# A nanobody against a cyanobacterial YcfA family protein

How does a binder hold on to a surface where greasy and charged side chains lie side by side? This site on a YcfA family protein from Cyanophyceae mixed leucines and aromatic rings with lysines, an arginine and several acids, mostly on helices. Covering nonpolar groups generally pays, while stripping water from a charge costs energy unless a partner is waiting.

The target sequence: MSKLKKLIKQFLNRPPEVKFEDLRLLLEAFGFEEKRSKGSHHSFRDSQGRTVTVPKKGGQKVKGVYVQQIIDLLNLEEWSDEDTESEEETD

The starting nanobody: EVQLQASGGGLVQAGGSLRLSCAASRSTYIILETGWYRQAPGKQRELVASIILSGRTNYPDSVKGRFAISRDNAENTVYLQMNSLKPEDTAVYYCNTLTSNGRDFWGQGTQVTVSS

A model of the two together, with the target as the first chain:
């Protein structure tokens, strides 16, 4: 299982905080680019014009309210509803 | 559904190079990550390279500096350049994609054999 897939599953467990670098990796995998930050706030924008801004605290963590915001933005709950038998159909 | 065609394997002497290709069919979903994995007999499948949509790459220490993953968006193809090959790199190599709807797709394996 890839690091990205493991990370998505970790987000879906809705932890009370996550590392900023893990959040950045997830956003970048979905096509967001980090734009210039303002203080502790880091903004990301994708090619469709969607934006998200998250505060990075001195401990390099992001609070869980932003984890839920990312779950909603990226529609990650479609992943958690997979009992996956039909989607993993292979030969 | 994404169909993956892996190619480029073969027999090569230690110190040589091979370039693997993973061509993907078109999909209605965006490919978030493509990875190359390998599995030797009796061992667990392990990641050897990955690339995500933004272009960020990742490698385990065992291949870092010797393997390079790259992507050609026009051809829907991801490559694995393998240099300075060692007998311990001998394995079946698989490519995998993760799409934006959470599905993994695997290609058929391609055998890489490195002789001393």
């Amino acid at each position: 299982m890839s690091k990205l897939k493991k990370l998505i599953k970790q987000f879906l467990n809705r932890p009370p905080e996550v590392k900023f670098e893990d959040l950045r990796l997830l956003l970048e995998a979905f096509g967001f680019e980090e734009k210039r930050s303002k203080g502790s706030h880091h903004s990301f924008r994708d090619s469709q014009g969607r934006t998200v801004t998250v505060p990075k605290k001195g401990g390099q963590k992001v609070k869980g309210v932003y984890v839920q915001q990312i779950i909603d933005l990226l529609n990650l709950e479609e992943w958690s509803d997979e009992d996956t038998e039909s989607e993993e159909e292979t030969d | 559904e994404v169909q993956l065609q892996a190619s480029g394997g073969g027999l090569v002497q230690a110190g040589g190079s091979l370039r693997l290709s993973c061509a993907a069919s078109r999909s209605t979903y965006i490919i978030l990550e493509t990875g190359w994995y390998r599995q030797a007999p009796g061992k667990q499948r392990e990641l050897v390279a990955s690339i995500i949509l933004s272009g960020r790459t990742n490698y385990p220490d065992s291949v870092k500096g010797r393997f390079a993953i790259s992507r050609d968006n026009a051809e829907n193809t991801v490559y694995l350049q393998m240099n300075s090959l060692k007998p311990e790199d001998t394995a079946v190599y698989y490519c995998n994609t993760l799409t934006s709807n959470g599905r993994d797709f695997w290609g058929q394996g391609t055998q890489v054999t490195v002789s001393s």

Residues are numbered sequentially along each chain, rather than by an antibody convention. All structures and outcomes here came from a computational model and remain unverified predictions.

At the start, the nanobody's CDR1 lay against the target's S2, L4, F30 and W79. CDR2 covered target residues E28 to G31, and CDR3 reached L4, K5 and W79. Each trial changed the incumbent, the best design up to that point, and was compared with it. Every change named was in the binder.

## First contacts across the loops

Trial 1 made the change L98D in CDR3, and computed binding went down. The leucine had rested against the target's L4, K5 and W79; with aspartate, the model found no reliable arrangement of the complex. Despite the nearby lysine, a short, charged side chain probably made a poor substitute on this largely nonpolar patch.

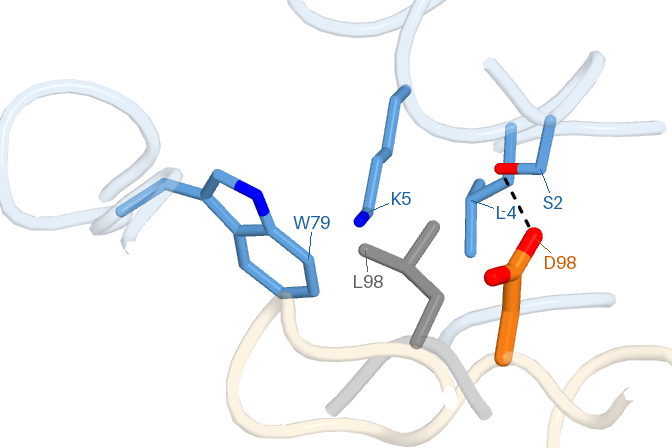
L98D beside target residues S2, L4, K5 and W79, with the old side chain in gray, the new one in orange and the target's residues in blue. Each close-up shows one of several predicted models, with close polar atoms joined by dashes; a bond that most other predictions lack is treated as absent in the text.

Trial 2 tried S100A, also in CDR3, which was predicted to weaken binding. The serine had made a backbone hydrogen bond to the target's W79, and the variant could not be placed with confidence. Alanine has the same backbone groups, so the contacts did not explain the loss.

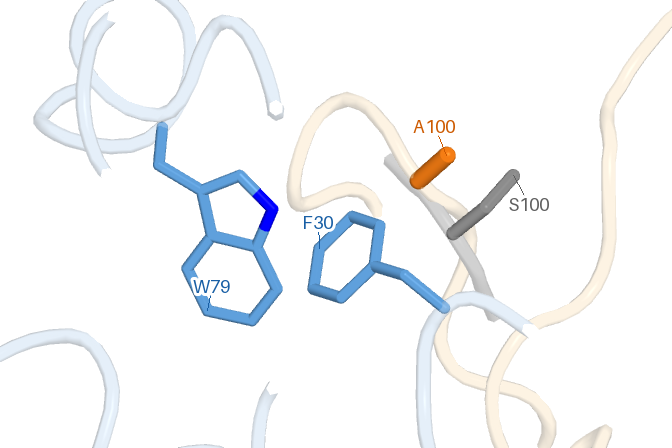
S100A with target residues F30 and W79.

In trial 3, E33D in CDR1 came with L53V in CDR2, and predicted affinity fell. The binder's E33 had hydrogen-bonded to the target's S2 and leaned on L4, while L53 had covered the target's F30 and G31. No dependable pose emerged. Both replacements were shorter, but neither could be blamed individually.

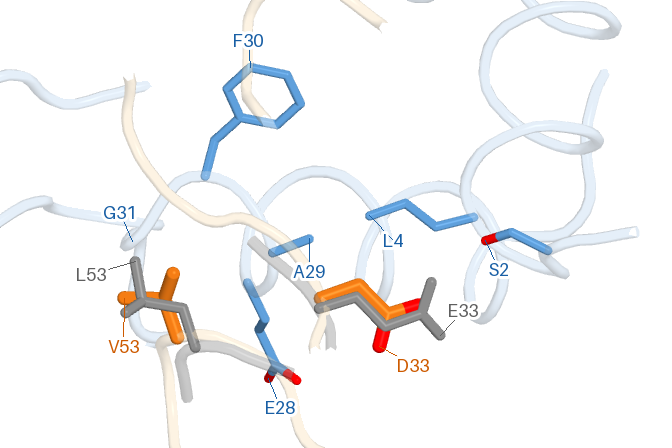
L53V and E33D with target residues S2, L4 and E28 to G31.

Trial 4 introduced S54L in CDR2, and the modelled interaction got stronger. Serine had touched only the target's E28. Leucine kept that contact and extended across the target's G31, F32 and E33. Its added bulk plausibly covered exposed surface, since even glutamates offer nonpolar stems. This variant became the incumbent.

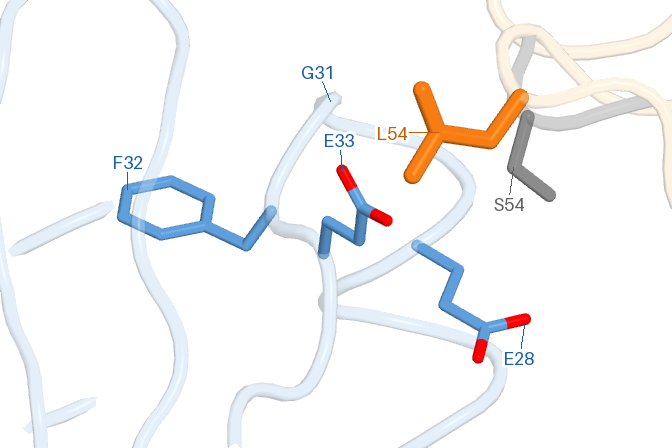
S54L with target residues E28, G31, F32 and E33.

## CDR3 and the surface around the target's W79

With L98R in trial 5, predicted affinity dropped sharply. Leucine's contacts with the target's L4, K5 and W79 gave way to a complex the model could not settle. Arginine may have been repelled by K5, but since aspartate had also fared poorly, the shared problem was more likely a charge on a greasy patch.

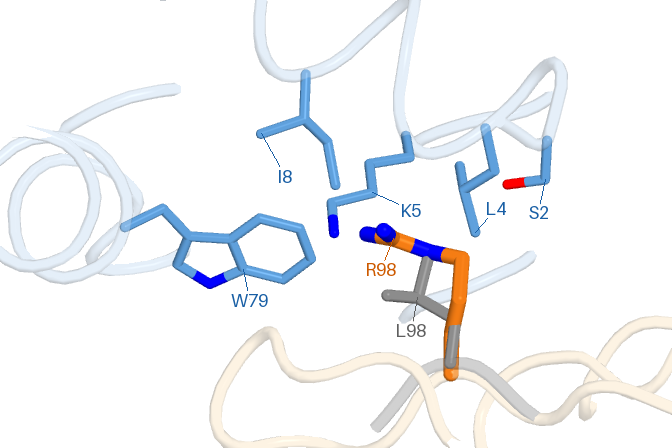
L98R, laid onto the earlier design's pose, with target residues S2, L4, K5, I8 and W79.

Trial 6 made G102L in CDR3, and computed binding went up. Glycine had only grazed the target's K5 and W79, whereas leucine nestled against F30, L76, E78 and W79, apparently filling a vacant hydrophobic niche.

The pose also shifted. The binder's framework L47 met the target's S2, and binder N96 gained a hydrogen bond to K5. Binder L32 left the target's L4 and W79, and S100 lost its backbone hydrogen bond. The new packing seemingly outweighed those losses, and the change was kept.

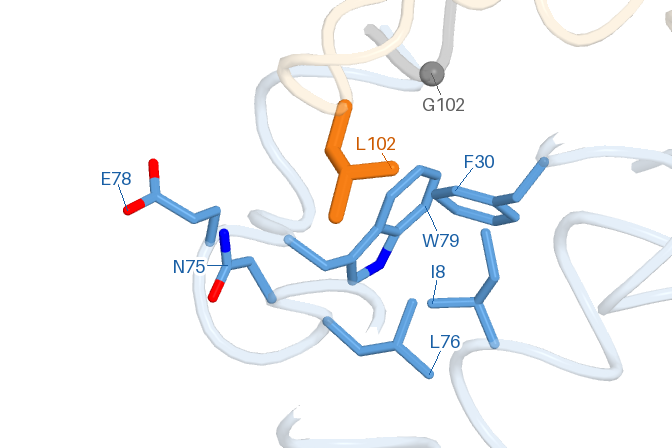
G102L with target residues I8, F30, N75, L76, E78 and W79.

Trial 7 combined L32V in CDR1 with L98F, and the pair was predicted to strengthen binding. Valine touched the target's A29 and F30, just as leucine had. Phenylalanine retained L4, K5 and W79 and also reached the target's I8. Meanwhile, binder L54 lost touch with F32, and N96 gave up its hydrogen bond. The larger ring was an appealing explanation, though this trial alone could not separate the changes. Both were carried forward.

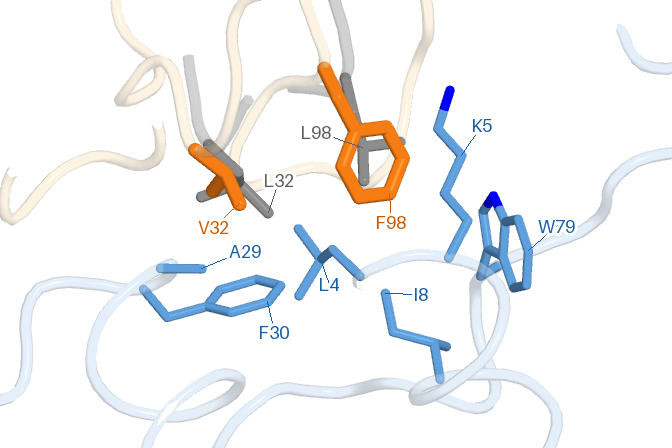
L98F and L32V with target residues L4, K5, I8, A29, F30 and W79.

## CDR1, CDR2 and the helix carrying the target's E28

Trial 8 tested R56N in CDR2, and the modelled interaction weakened. Arginine had formed a salt bridge with the target's E28 and lain against L25, although it sat near the like-charged R24. Asparagine merely brushed L25. The pose moved, pulling binder I52 off E28, and L53 and L54 off G31. The salt bridge and arginine's reach were probably worth more than any repulsion.

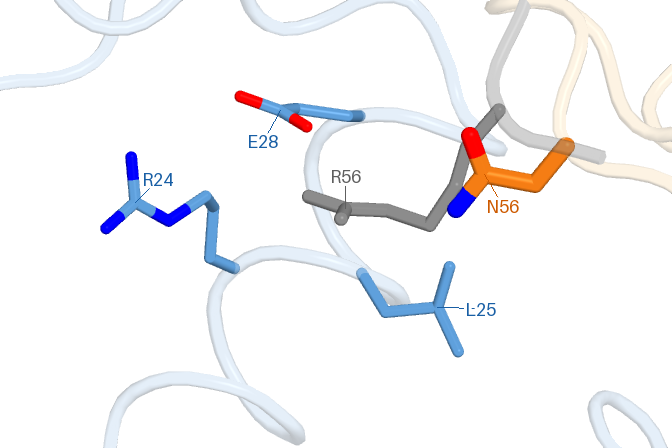
R56N with target residues R24, L25 and E28.

Trial 9 paired E33F with L54D, and computed binding fell steeply. The binder's E33 had supplied the hydrogen bond to the target's S2, and L54 had rested on the target's E28, G31 and E33. The variant had no trustworthy pose. Phenylalanine could not make that bond, and aspartate would bring negative charge between glutamates, so either could have been responsible.

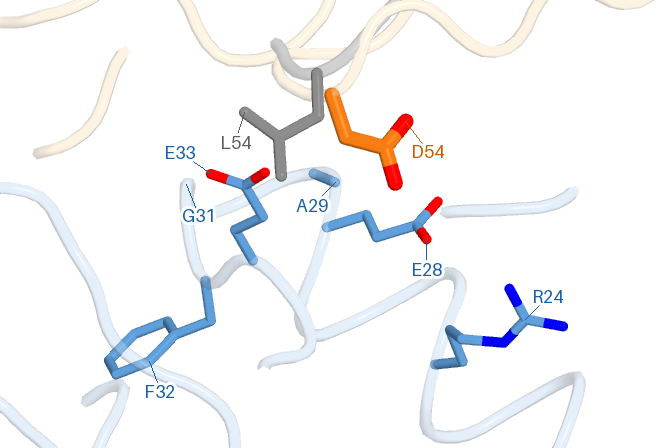
L54D, laid onto the earlier design's pose, with target residues R24, E28, A29 and G31 to E33.

Trial 10 reversed an earlier change with V32L, leaving predicted affinity about the same. Both side chains contacted the target's A29 and F30, although binder L53 now lost A29. This suggested that L98F had supplied most of the gain in trial 7. The incumbent kept its valine.

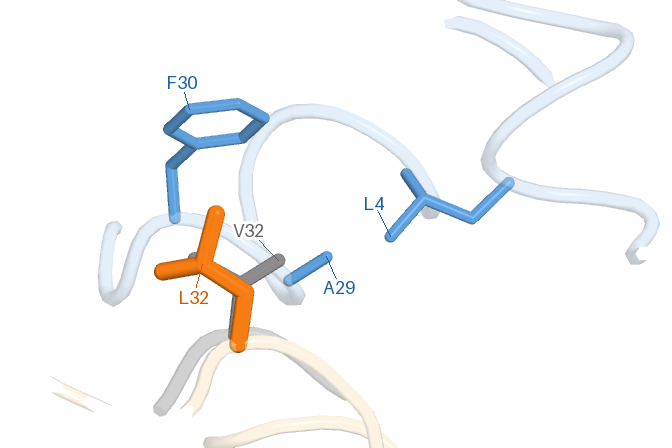
V32L with target residues L4, A29 and F30.

Trial 11 brought I30L in CDR1 and N58D in CDR2, and predicted affinity rose. Neither original residue had held a steady contact. The new leucine just brushed the target's F30, and the aspartate lightly touched K3. Attraction to that lysine may have helped, but such faint contacts explained little, and neither change was tested alone. Both joined the incumbent.

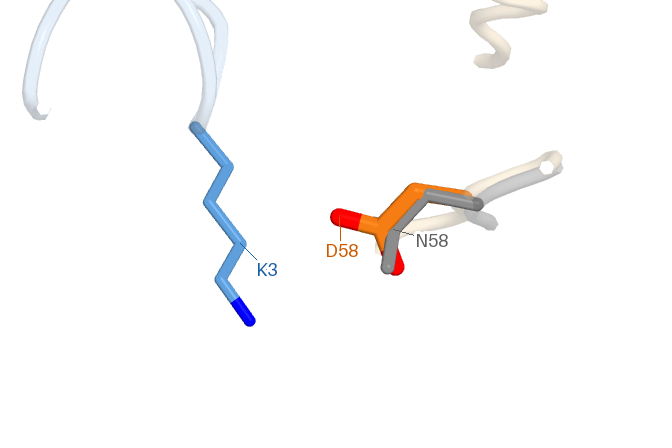
N58D with target residue K3.

Trial 12, L53K together with N96D, was predicted to weaken binding. Leucine had covered the target's A29 and G31; lysine kept only G31, from which binder L54 withdrew. In CDR3, N96 had scarcely touched the target's K5, and aspartate now formed a salt bridge with it. That new bridge was not enough, perhaps because of lost packing or the cost of partly burying charges.

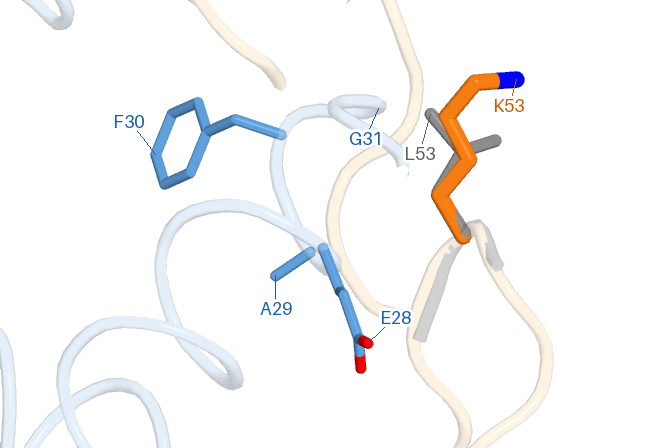
L53K with target residues E28, A29, F30 and G31.

Trial 13 tried L53S alone, and computed binding held roughly level. In place of leucine's packing on the target's A29 and G31, serine hydrogen-bonded to the backbone of E28, A29 and G31. Binder L30 also settled against the target's F30. Polar contacts at the helix end apparently compensated for the lost nonpolar ones. The incumbent retained L53.

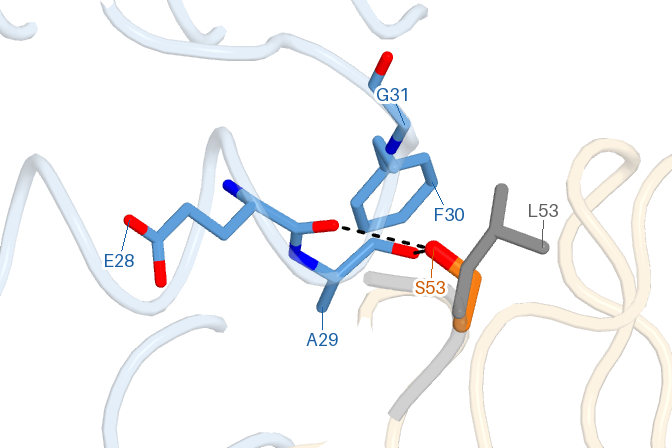
L53S with target residues E28, A29, F30 and G31.

## The patches around the target's L4 and G31

In trial 14, L54H and F98H together made the modelled interaction much weaker. Leucine had lain on the target's E28, G31 and E33, and phenylalanine on L4, K5, I8 and W79. With the histidines, the pose became uncertain. Their more polar rings probably suited these surfaces less well, though their separate effects were unknown.

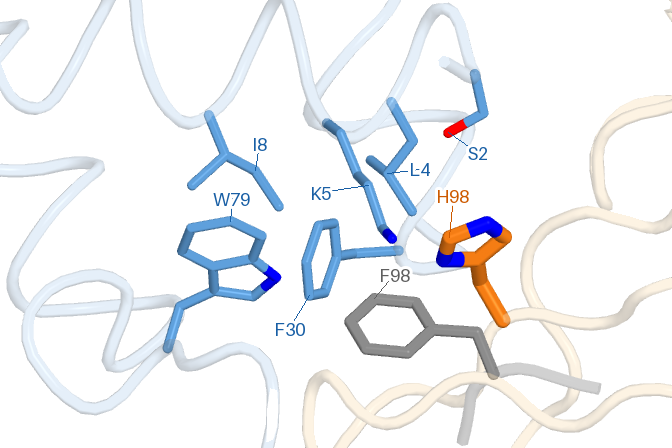
F98H with target residues S2, L4, K5, I8, F30 and W79.

Trial 15 changed CDR3 with F98P and D104W, and predicted affinity plunged. Phenylalanine had covered the patch around the target's L4, while D104 had formed a salt bridge with K5, near the like-charged D83. No convincing complex remained. Proline offered less surface and may have distorted the backbone, while tryptophan removed the charge; either could have mattered.

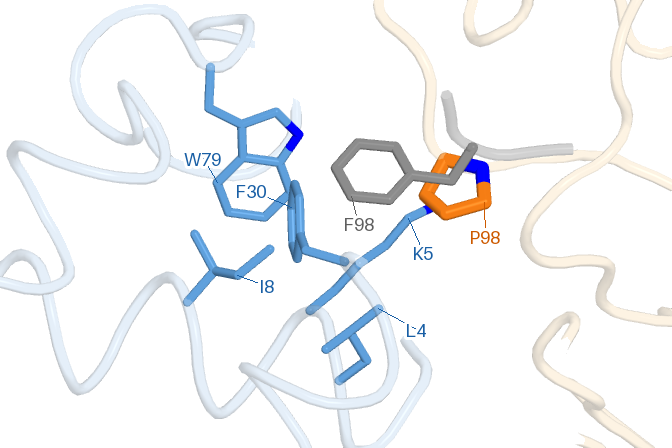
F98P, laid onto the earlier design's pose, with target residues L4, K5, I8, F30 and W79.

Trial 16 combined E33D with L53M, and computed binding went far down. Yet aspartate preserved glutamate's hydrogen bond to the target's S2 and its contact with L4, and methionine added F30 to leucine's A29 and G31. The contacts did not account for the result. E33D had also featured in trial 3, which made it a suspect, but it was never isolated.

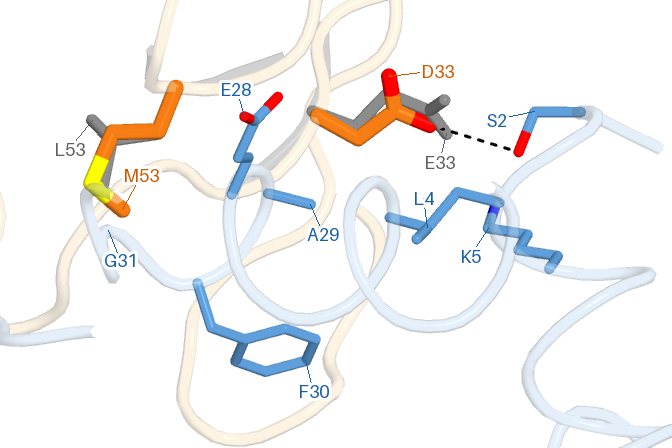
L53M and E33D with target residues S2, L4, K5 and E28 to G31.

## What this target wants from a binder

The best design overall came from trial 11 and carried I30L, L32V, S54L, N58D, L98F and G102L. It had a confidently modelled interface and was predicted to bind far more strongly than the starting nanobody.

Its sequence: EVQLQASGGGLVQAGGSLRLSCAASRSTYLIVETGWYRQAPGKQRELVASIILLGRTDYPDSVKGRFAISRDNAENTVYLQMNSLKPEDTAVYYCNTFTSNLRDFWGQGTQVTVSS

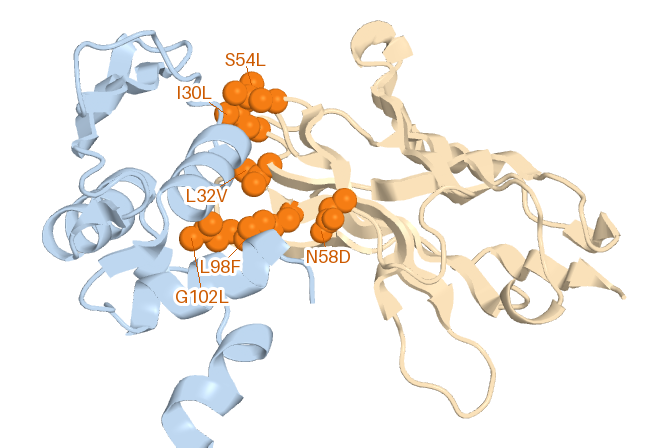
The whole final complex, with the target in pale blue, the binder in pale orange and side chains that differ from the start as orange spheres.

The predictions favored substantial hydrophobic side chains at three binder positions: phenylalanine at 98 against the target's L4, K5, I8 and W79; leucine at 102 against F30, L76, E78 and W79; and leucine at 54 across the target's E28, G31 and E33.

Around these, they favored keeping the binder's R56 for its salt bridge to the target's E28. Binder E33, bonded to S2, and D104, paired with K5, also seemed worth retaining, although they were only changed alongside other residues. Binder I52 and L47 added packing but went untested. Position 32 accepted valine or leucine, and 53 accepted leucine or a hydrogen-bonding serine. L30 and D58 were favored as a pair, for unclear reasons.

The predictions argued most clearly against either charge at binder position 98, and against trading R56 for a short neutral side chain. With less certainty, they discouraged histidine or proline at 98, aspartate or histidine at 54, and replacing the binder's E33. Overall, they favored covering the target's nonpolar surface while preserving the charge pairs already at its edges.